# Tuning a minibinder against a cupin domain-containing protein

The target was a cupin domain-containing protein from Alphaproteobacteria.

Target sequence: MTMADEGGGSSTTVLLKATSSWNDLKYTSYPAGQPELTTVRMTIPANSKLNWHKHLMPNTAYIVSGELTIEERDTGRKATYHAGQSLAESVDNVHRGATGKEPVVVIVTYAGVQGQPLSVPVHD

Starting minibinder: MPERESPDEYARKNFTPEMAAEIMRLGRAARELRRRGASALEAVILFARQLDDYVIATEGILANQKFNLLDLFDYEVQ

This is the structural model for those sequences.
Amino acid sequence: MTMADEGGGSSTTVLLKATSSWNDLKYTSYPAGQPELTTVRMTIPANSKLNWHKHLMPNTAYIVSGELTIEERDTGRKATYHAGQSLAESVDNVHRGATGKEPVVVIVTYAGVQGQPLSVPVHD
Amino acid sequence: MPERESPDEYARKNFTPEMAAEIMRLGRAARELRRRGASALEAVILFARQLDDYVIATEGILANQKFNLLDLFDYEVQ
């Protein structure tokens, strides 16, 4: 229950409903193979930039604490998310996360396939 | 000029001896796959998948540490 209950009952707040990633890349299909959902709680230290990487599967992130900036390599586009917000991450598109003065805790759920890694590194 | 730390050196420096040993074992398996003719990408995928499984089971690694290991390994197997 996240809202006042003057009308009774439970409430639902949609944090994310998306057919495209934050950077406007349309999702096409879930990957073929034995589905394997993975949810991780990820801690990123303050003043950090993660290395460039990509994902092979749709994934969503929820910011538990701190402020996370995502950067798309090819365009330089950035988006910043605060605690309580969710984002749809891109598939097969090179990006990275970065933090400012505070560390970030984020919950990420990957709609993956058995045998596939959650992240693939990409060099410049 | 050798600027880049190896994934094994990184593991020894940044993890407990037990974790470093396992991370290095995963690296050796993936390097062997590469040596036997697999592509660099195939070797990286094996290492990344095995590292994901290990990291999730131990819950003892920061995001930047995981991505650093992946990046260093990818450079090594090119």

Every structure and binding outcome here was predicted by a model rather than measured.

## Candidate 1: Leu70→Val + Asp74→Thr

In the binder's fourth helix, Leu70 and Asp74 both rested against target Pro121, and Asp74 also hydrogen-bonded to target His123. When it came to this pair of changes, predicted binding got much worse, and the model could not place the binder reliably. Valine and threonine branch close to the backbone and tend to suit helices poorly, so either may have contributed.

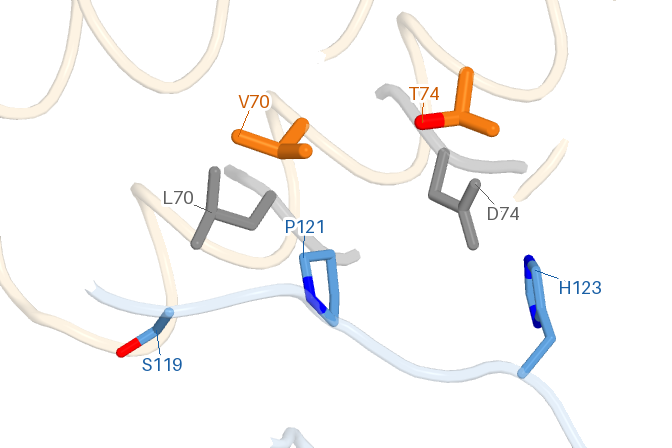
Leu70→Val + Asp74→Thr near target Ser119, Pro121 and His123, with old side chains in gray, new ones in orange and target residues in blue. Throughout, dashed lines are the polar contacts of just the one model drawn; the description keeps to bonds found in a majority of the models.

## Candidate 2: Ile56→Leu + Leu70→Lys

Ile56, in the binder's third helix, touched target Val40, while Leu70 met target Pro121. Our model estimated that these changes sharply diminished binding. No dependable complex emerged. Putting a charge against the nonpolar proline ring was a plausible cause, though the lysine was not tested alone.

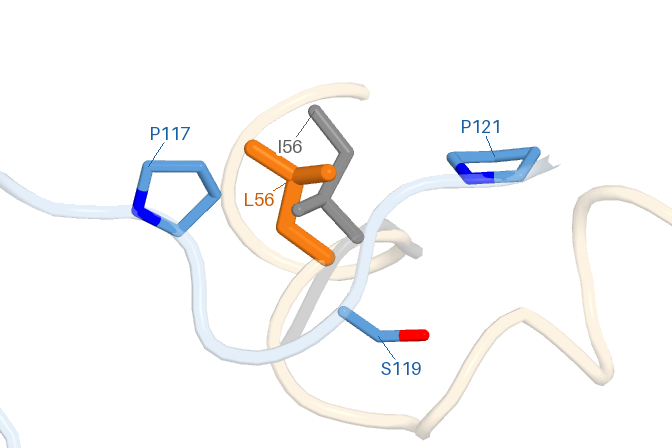
Ile56→Leu, with the parent binder overlaid on the new pose and target Pro117, Ser119 and Pro121 drawn.

## Candidate 3: Ile45→Tyr + Phe67→Asn

Ile45, in the third helix, leaned on target Pro117, and Phe67, in the fourth, nestled against target Leu50, His53 and Ser119. This variant looked like a far worse binder than the parent sequence in the prediction. Its placement was uncertain, perhaps because a small polar asparagine could not cover the surface that the phenyl ring had.

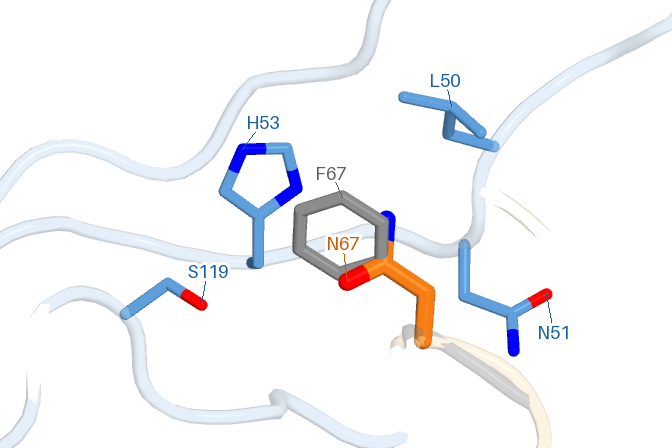
Phe67→Asn beside target Leu50, Asn51, His53 and Ser119.

## Candidate 4: Asp52→Leu

From the third helix, Asp52 lay against target Leu118 and hydrogen-bonded to its backbone. When leucine was introduced here, predicted binding was greatly weakened, leaving no trustworthy pose. Leucine is similar in shape but cannot accept a hydrogen bond, so it probably left that backbone without a partner.

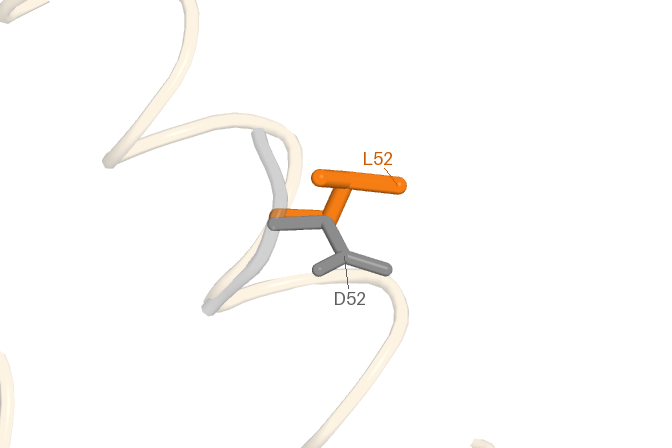
Asp52→Leu, with the parent binder overlaid on the new pose.

## Candidate 5: Leu70→Phe

This change swapped the leucine against target Pro121 for an aromatic ring. With phenylalanine in place, modelled binding got much worse, and the binder found no convincing position. Aromatic rings often stack well on proline, so the trouble may have been size or shape in this particular spot.

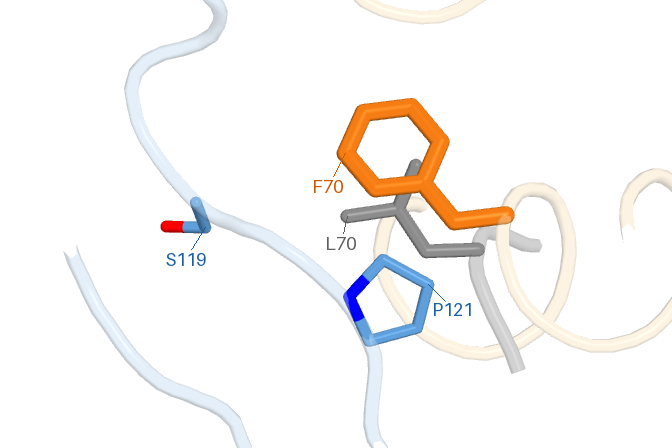
Leu70→Phe next to target Ser119 and Pro121.

## Candidate 6: Asp52→Met

Here a flexible methionine replaced the aspartate bonded to the backbone of target Leu118. Our model estimated a steep loss of binding and gave no reliable complex. Flexibility apparently could not make up for a missing polar group, echoing the leucine result at this position.

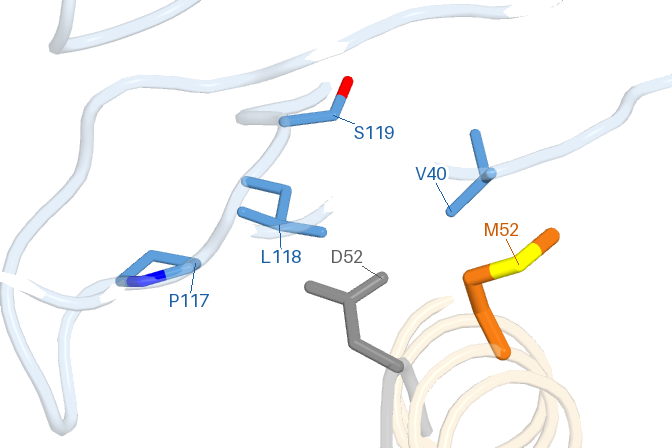
Asp52→Met with target Val40, Pro117, Leu118 and Ser119.

## Candidate 7: Asp74→Lys

Lysine reversed the charge of binder Asp74, which touched target Pro121 and hydrogen-bonded to target His123. The variant looked like a much poorer binder than the parent sequence to the model. With no credible pose to inspect, either the positive charge or the extra length could have been responsible.

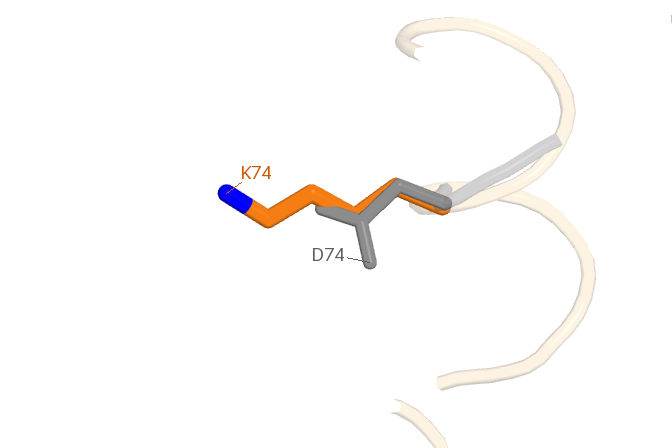
Asp74→Lys, with the parent binder superimposed on the new pose.

## Candidate 8: Phe67→Trp + Asp71→Tyr

Both changes enlarged fourth-helix residues: Phe67, against target Leu50, His53 and Ser119, and Asp71, which touched target Asn51 and hydrogen-bonded to target His123. When they were introduced, computed binding was severely weakened. The binder's position became unclear, possibly because two bulkier rings a turn apart crowded the interface.

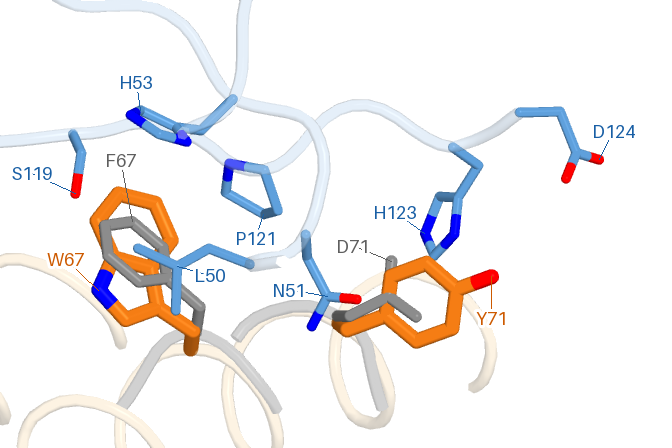
Phe67→Trp + Asp71→Tyr among target residues including Leu50, Asn51, His53, Ser119 and His123.

## Candidate 9: Lys66→Ala + Tyr75→Gln

On the fourth helix, Lys66 only grazed target Leu118 and Ser119, whereas Tyr75 lay against target His123. As for this pair, predicted binding got far worse, with no well-defined complex. Losing the tyrosine's contact was one possible reason, but the two effects could not be separated.

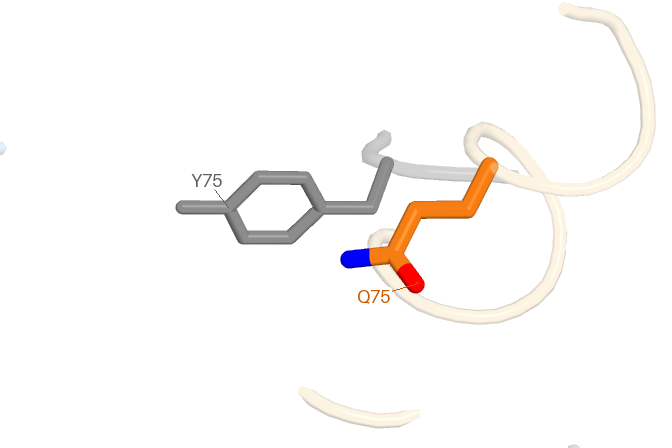
Tyr75→Gln, with the parent binder laid over the new pose.

## Candidate 10: Ala29→Glu + Asp74→Asn

Ala29, in the second helix, had no consistent contact with the target, while Asp74 met target Pro121 and His123. Our model estimated that these changes greatly boosted binding, and this candidate replaced the starting design as the parent sequence.

Glu29 made no lasting contact either. Asn74 stayed on target Pro121, but binder positions 71 and 74 both lost their hydrogen bonds to target His123, so the contacts did not explain the gain. Removing a charge near binder Asp71 may have helped, or Glu29 may have steadied the fold.

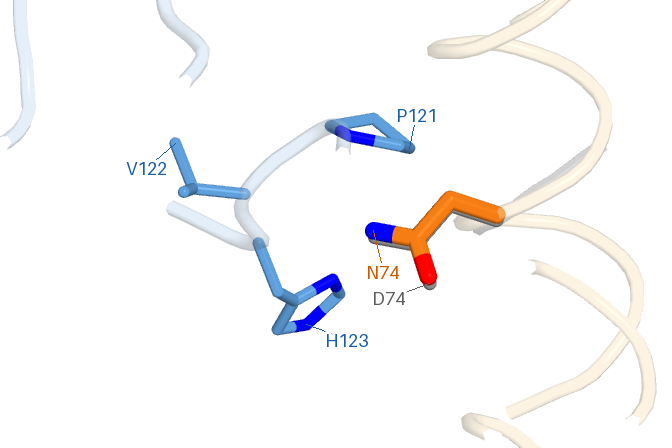
Asp74→Asn alongside target Pro121, Val122 and His123.

## Candidate 11: Ile45→Tyr

Binder Ile45, which touched only target Pro117, was now changed on its own. The variant looked like a better binder than the parent sequence in the prediction, and it was carried forward.

Tyr45 kept the proline contact and also reached target Leu56 and Val120, suggesting that its ring covered more of this nonpolar patch. That pointed to Phe67→Asn as the likelier problem in candidate 3, although the parent sequence had since changed.

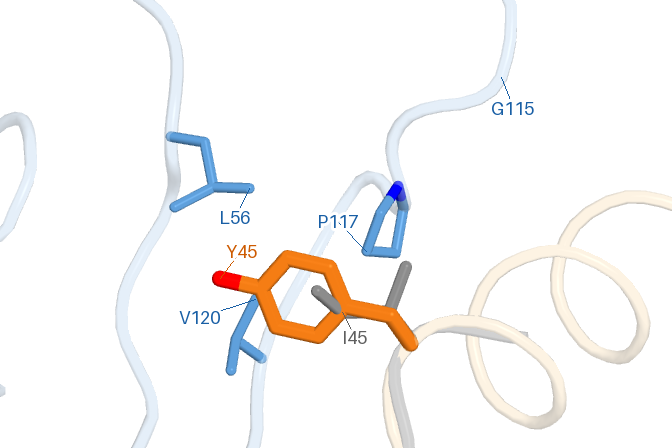
Ile45→Tyr with target Leu56, Gly115, Pro117 and Val120.

## Candidate 12: Asp52→Met + Asn64→Ile

Binder Asp52 still held the backbone of target Leu118, and Asn64, in the fourth helix, touched target Pro45. When both were made nonpolar, predicted binding was drastically weakened and no reliable pose remained. Methionine had already fared badly alone, so the missing aspartate may have been enough to explain this.

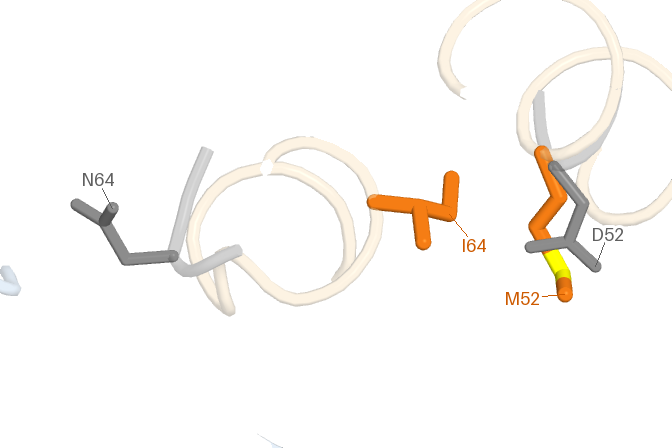
Asp52→Met + Asn64→Ile, with the parent binder overlaid on the new pose.

## Candidate 13: Arg49→Phe + Asn74→Phe

Arg49, in the third helix, lay along target Gly115 and Pro117 and hydrogen-bonded to the glycine's backbone. Asn74 touched target Pro121. When it came to two phenylalanines here, modelled binding got much worse, and the placement was doubtful. A phenyl ring could not supply arginine's hydrogen bond, though bulk at binder position 74 might also have mattered.

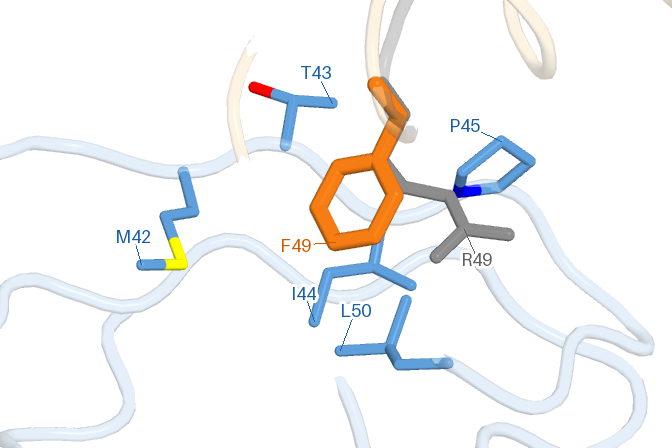
Arg49→Phe, with the parent binder overlaid on the new pose and target Met42, Thr43, Ile44, Pro45 and Leu50 drawn.

## Candidate 14: Tyr45→Val + Ala63→Thr

Tyr45 spanned target Leu56, Pro117 and Val120. Ala63, at the start of the fourth helix, touched target Met42 and shared a backbone-to-backbone hydrogen bond with target Thr43. Our model estimated that the changes strongly diminished binding.

Val45 retained only the proline contact. Thr63 touched target Met42 and Leu50 and bonded to the Thr43 backbone, but binder Leu62 lost contact with that threonine. Binder Arg49 traded its bond to target Gly115 for a salt bridge with target Glu36. The reduced coverage at position 45 probably contributed to the decline.

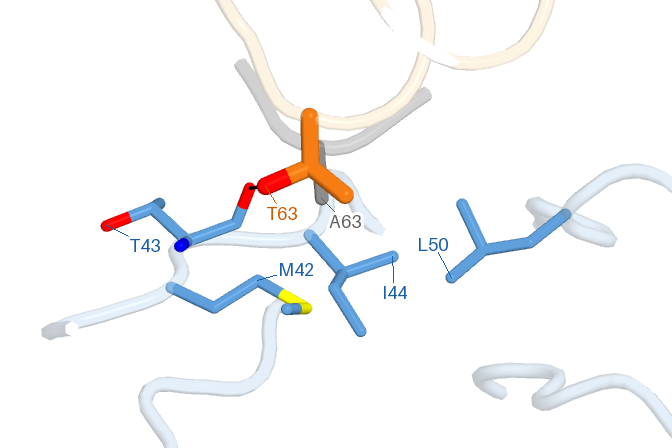
Ala63→Thr beside target Met42, Thr43, Ile44 and Leu50.

## Candidate 15: Leu62→Arg

Leu62, in the loop before the fourth helix, rested on target Thr43 and Pro45. The arginine variant looked, by prediction, like a far weaker binder than the parent sequence. It could not be positioned with any certainty, perhaps because a long charged side chain was hard to accommodate there.

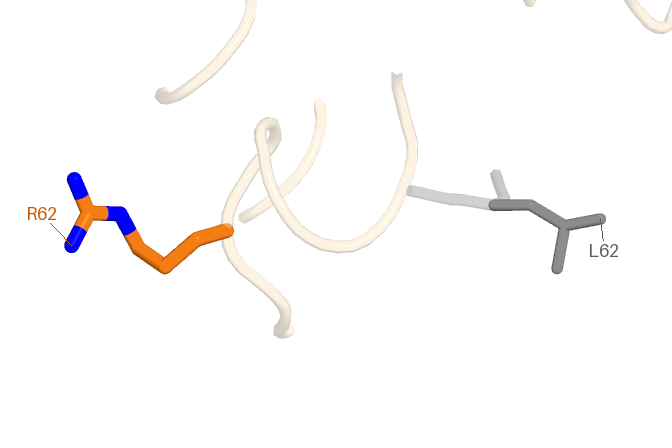
Leu62→Arg, with the parent binder superimposed on the new pose.

## Candidate 16: Lys66→Tyr + Asn68→Asp

In the fourth helix, Lys66 merely brushed target Ser119, and Asn68 hydrogen-bonded to target Asn51. When these changes were introduced, predicted binding was improved, and both joined the parent sequence.

Tyr66 settled against target Ser119, while Asp68 preserved the hydrogen bond. Binder Ala63 also gained contact with target Ile44, and binder Leu70 with target Ser119. The helix seemed to sit more snugly, though neither change could be credited alone.

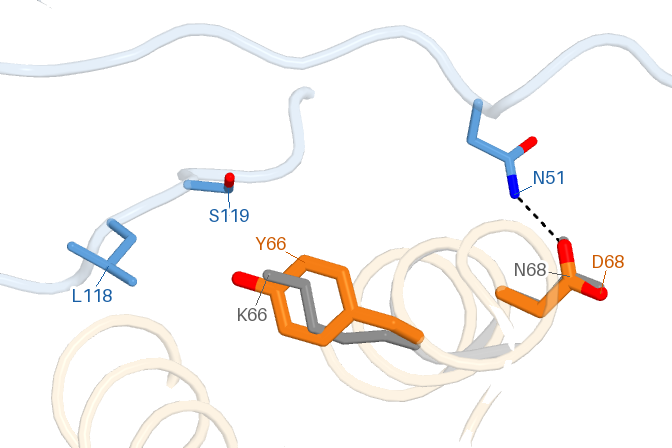
Lys66→Tyr + Asn68→Asp near target Asn51, Leu118 and Ser119.

## Candidate 17: Asp52→Asn

This change put a neutral amide in place of the carboxylate bonded to the backbone of target Leu118. With asparagine there, computed binding got far worse.

Asn52 still touched that leucine, but the hydrogen bond vanished, as did the one from binder Arg49 to target Gly115. Alongside the leucine and methionine results, this suggested that the site needed the carboxylate itself, a stronger hydrogen bond acceptor than an amide.

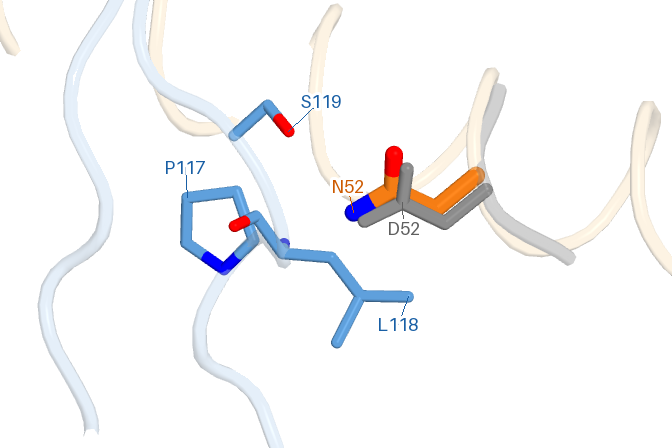
Asp52→Asn with target Pro117, Leu118 and Ser119.

## Candidate 18: Leu62→Ser + Asp68→Tyr

Binder Leu62 covered target Thr43 and Pro45, and binder Asp68 bonded to target Asn51. Our model estimated that replacing both left binding about the same, so the parent sequence was retained.

Ser62 touched only the proline and Tyr68 hardly reached the asparagine, but binder Asn64 gained a hydrogen bond to target Ser48, which may have offset those losses. Arginine's earlier result at position 62 thus seemed to reflect more than the absence of leucine.

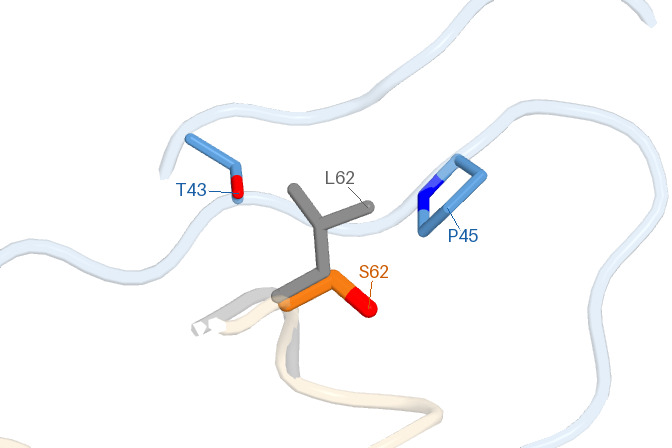
Leu62→Ser next to target Thr43 and Pro45.

## Candidate 19: Arg49→Asn + Phe67→Leu

Both changes shrank binder side chains: Arg49, bonded to the backbone of target Gly115, and Phe67, against target Leu50, His53 and Ser119. The modelled variant looked like a much worse binder than the parent sequence.

Asn49 still touched target Gly115 and Pro117 but lacked the hydrogen bond. Leu67 gained a backbone hydrogen bond to target Asn51 yet lost target Ser119, and binder Ala63 slipped off target Ile44. Shorter reach at either position could have been the cause.

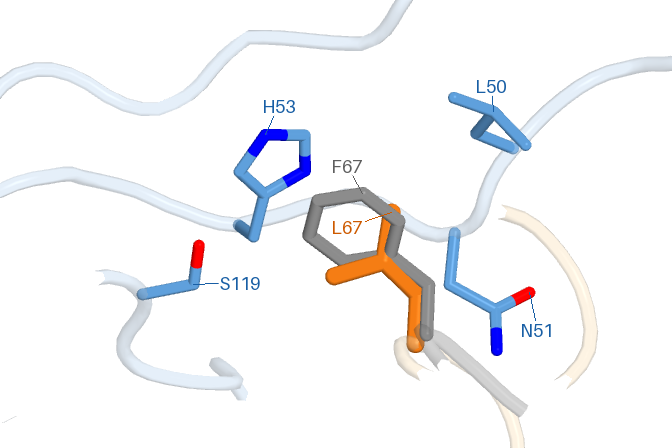
Phe67→Leu among target Leu50, Asn51, His53 and Ser119.

## What this target wants from a binder

The best design was candidate 16, which carried Ala29→Glu + Ile45→Tyr + Lys66→Tyr + Asn68→Asp + Asp74→Asn. It was predicted to bind far better than the starting design, with a confidently modelled interface.

Final sequence: MPERESPDEYARKNFTPEMAAEIMRLGREARELRRRGASALEAVYLFARQLDDYVIATEGILANQYFDLLDLFNYEVQ

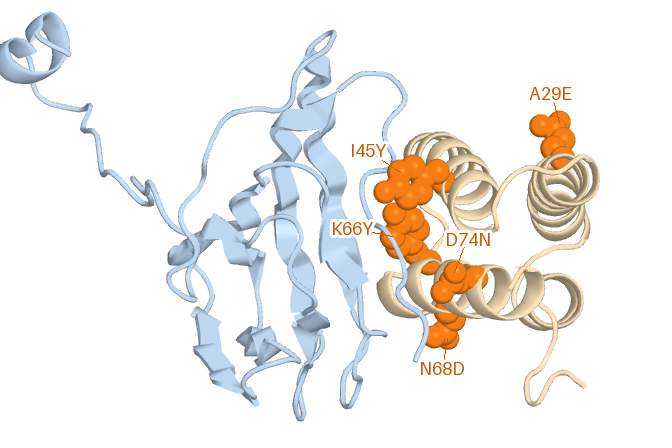
The whole final complex, with the target in pale blue, the binder in pale orange and side chains that differ from the start as orange spheres.

The predictions favored a binder that covered the target loop from Gly115 to His123 and hydrogen-bonded to its backbone. On the third helix, the clearest preference was Asp52, where leucine, methionine and even asparagine fared badly. A broad tyrosine at position 45 suited target Leu56, Pro117 and Val120. Arg49 supplied another bond to the loop's backbone and seemed worth keeping, though it was only replaced in pairs.

On the fourth helix, the favored design had small Ala63 against the target strand around Thr43, Phe67 bridging target Leu50, His53 and Ser119, and Leu70 on target Pro121. It also had aromatic Tyr66, hydrogen-bonding Asp68 and neutral Asn74. Apart from Leu70, these preferences rested largely on paired changes.

The predictions argued against removing the carboxylate at binder position 52, and against arginine at 62, phenylalanine at 70 or lysine at 74. More tentatively, they discouraged making Phe67 larger or smaller. Overall, they favored keeping the hydrogen bonds to the target's backbone while adding aromatic contact where a side chain had left nearby surface uncovered.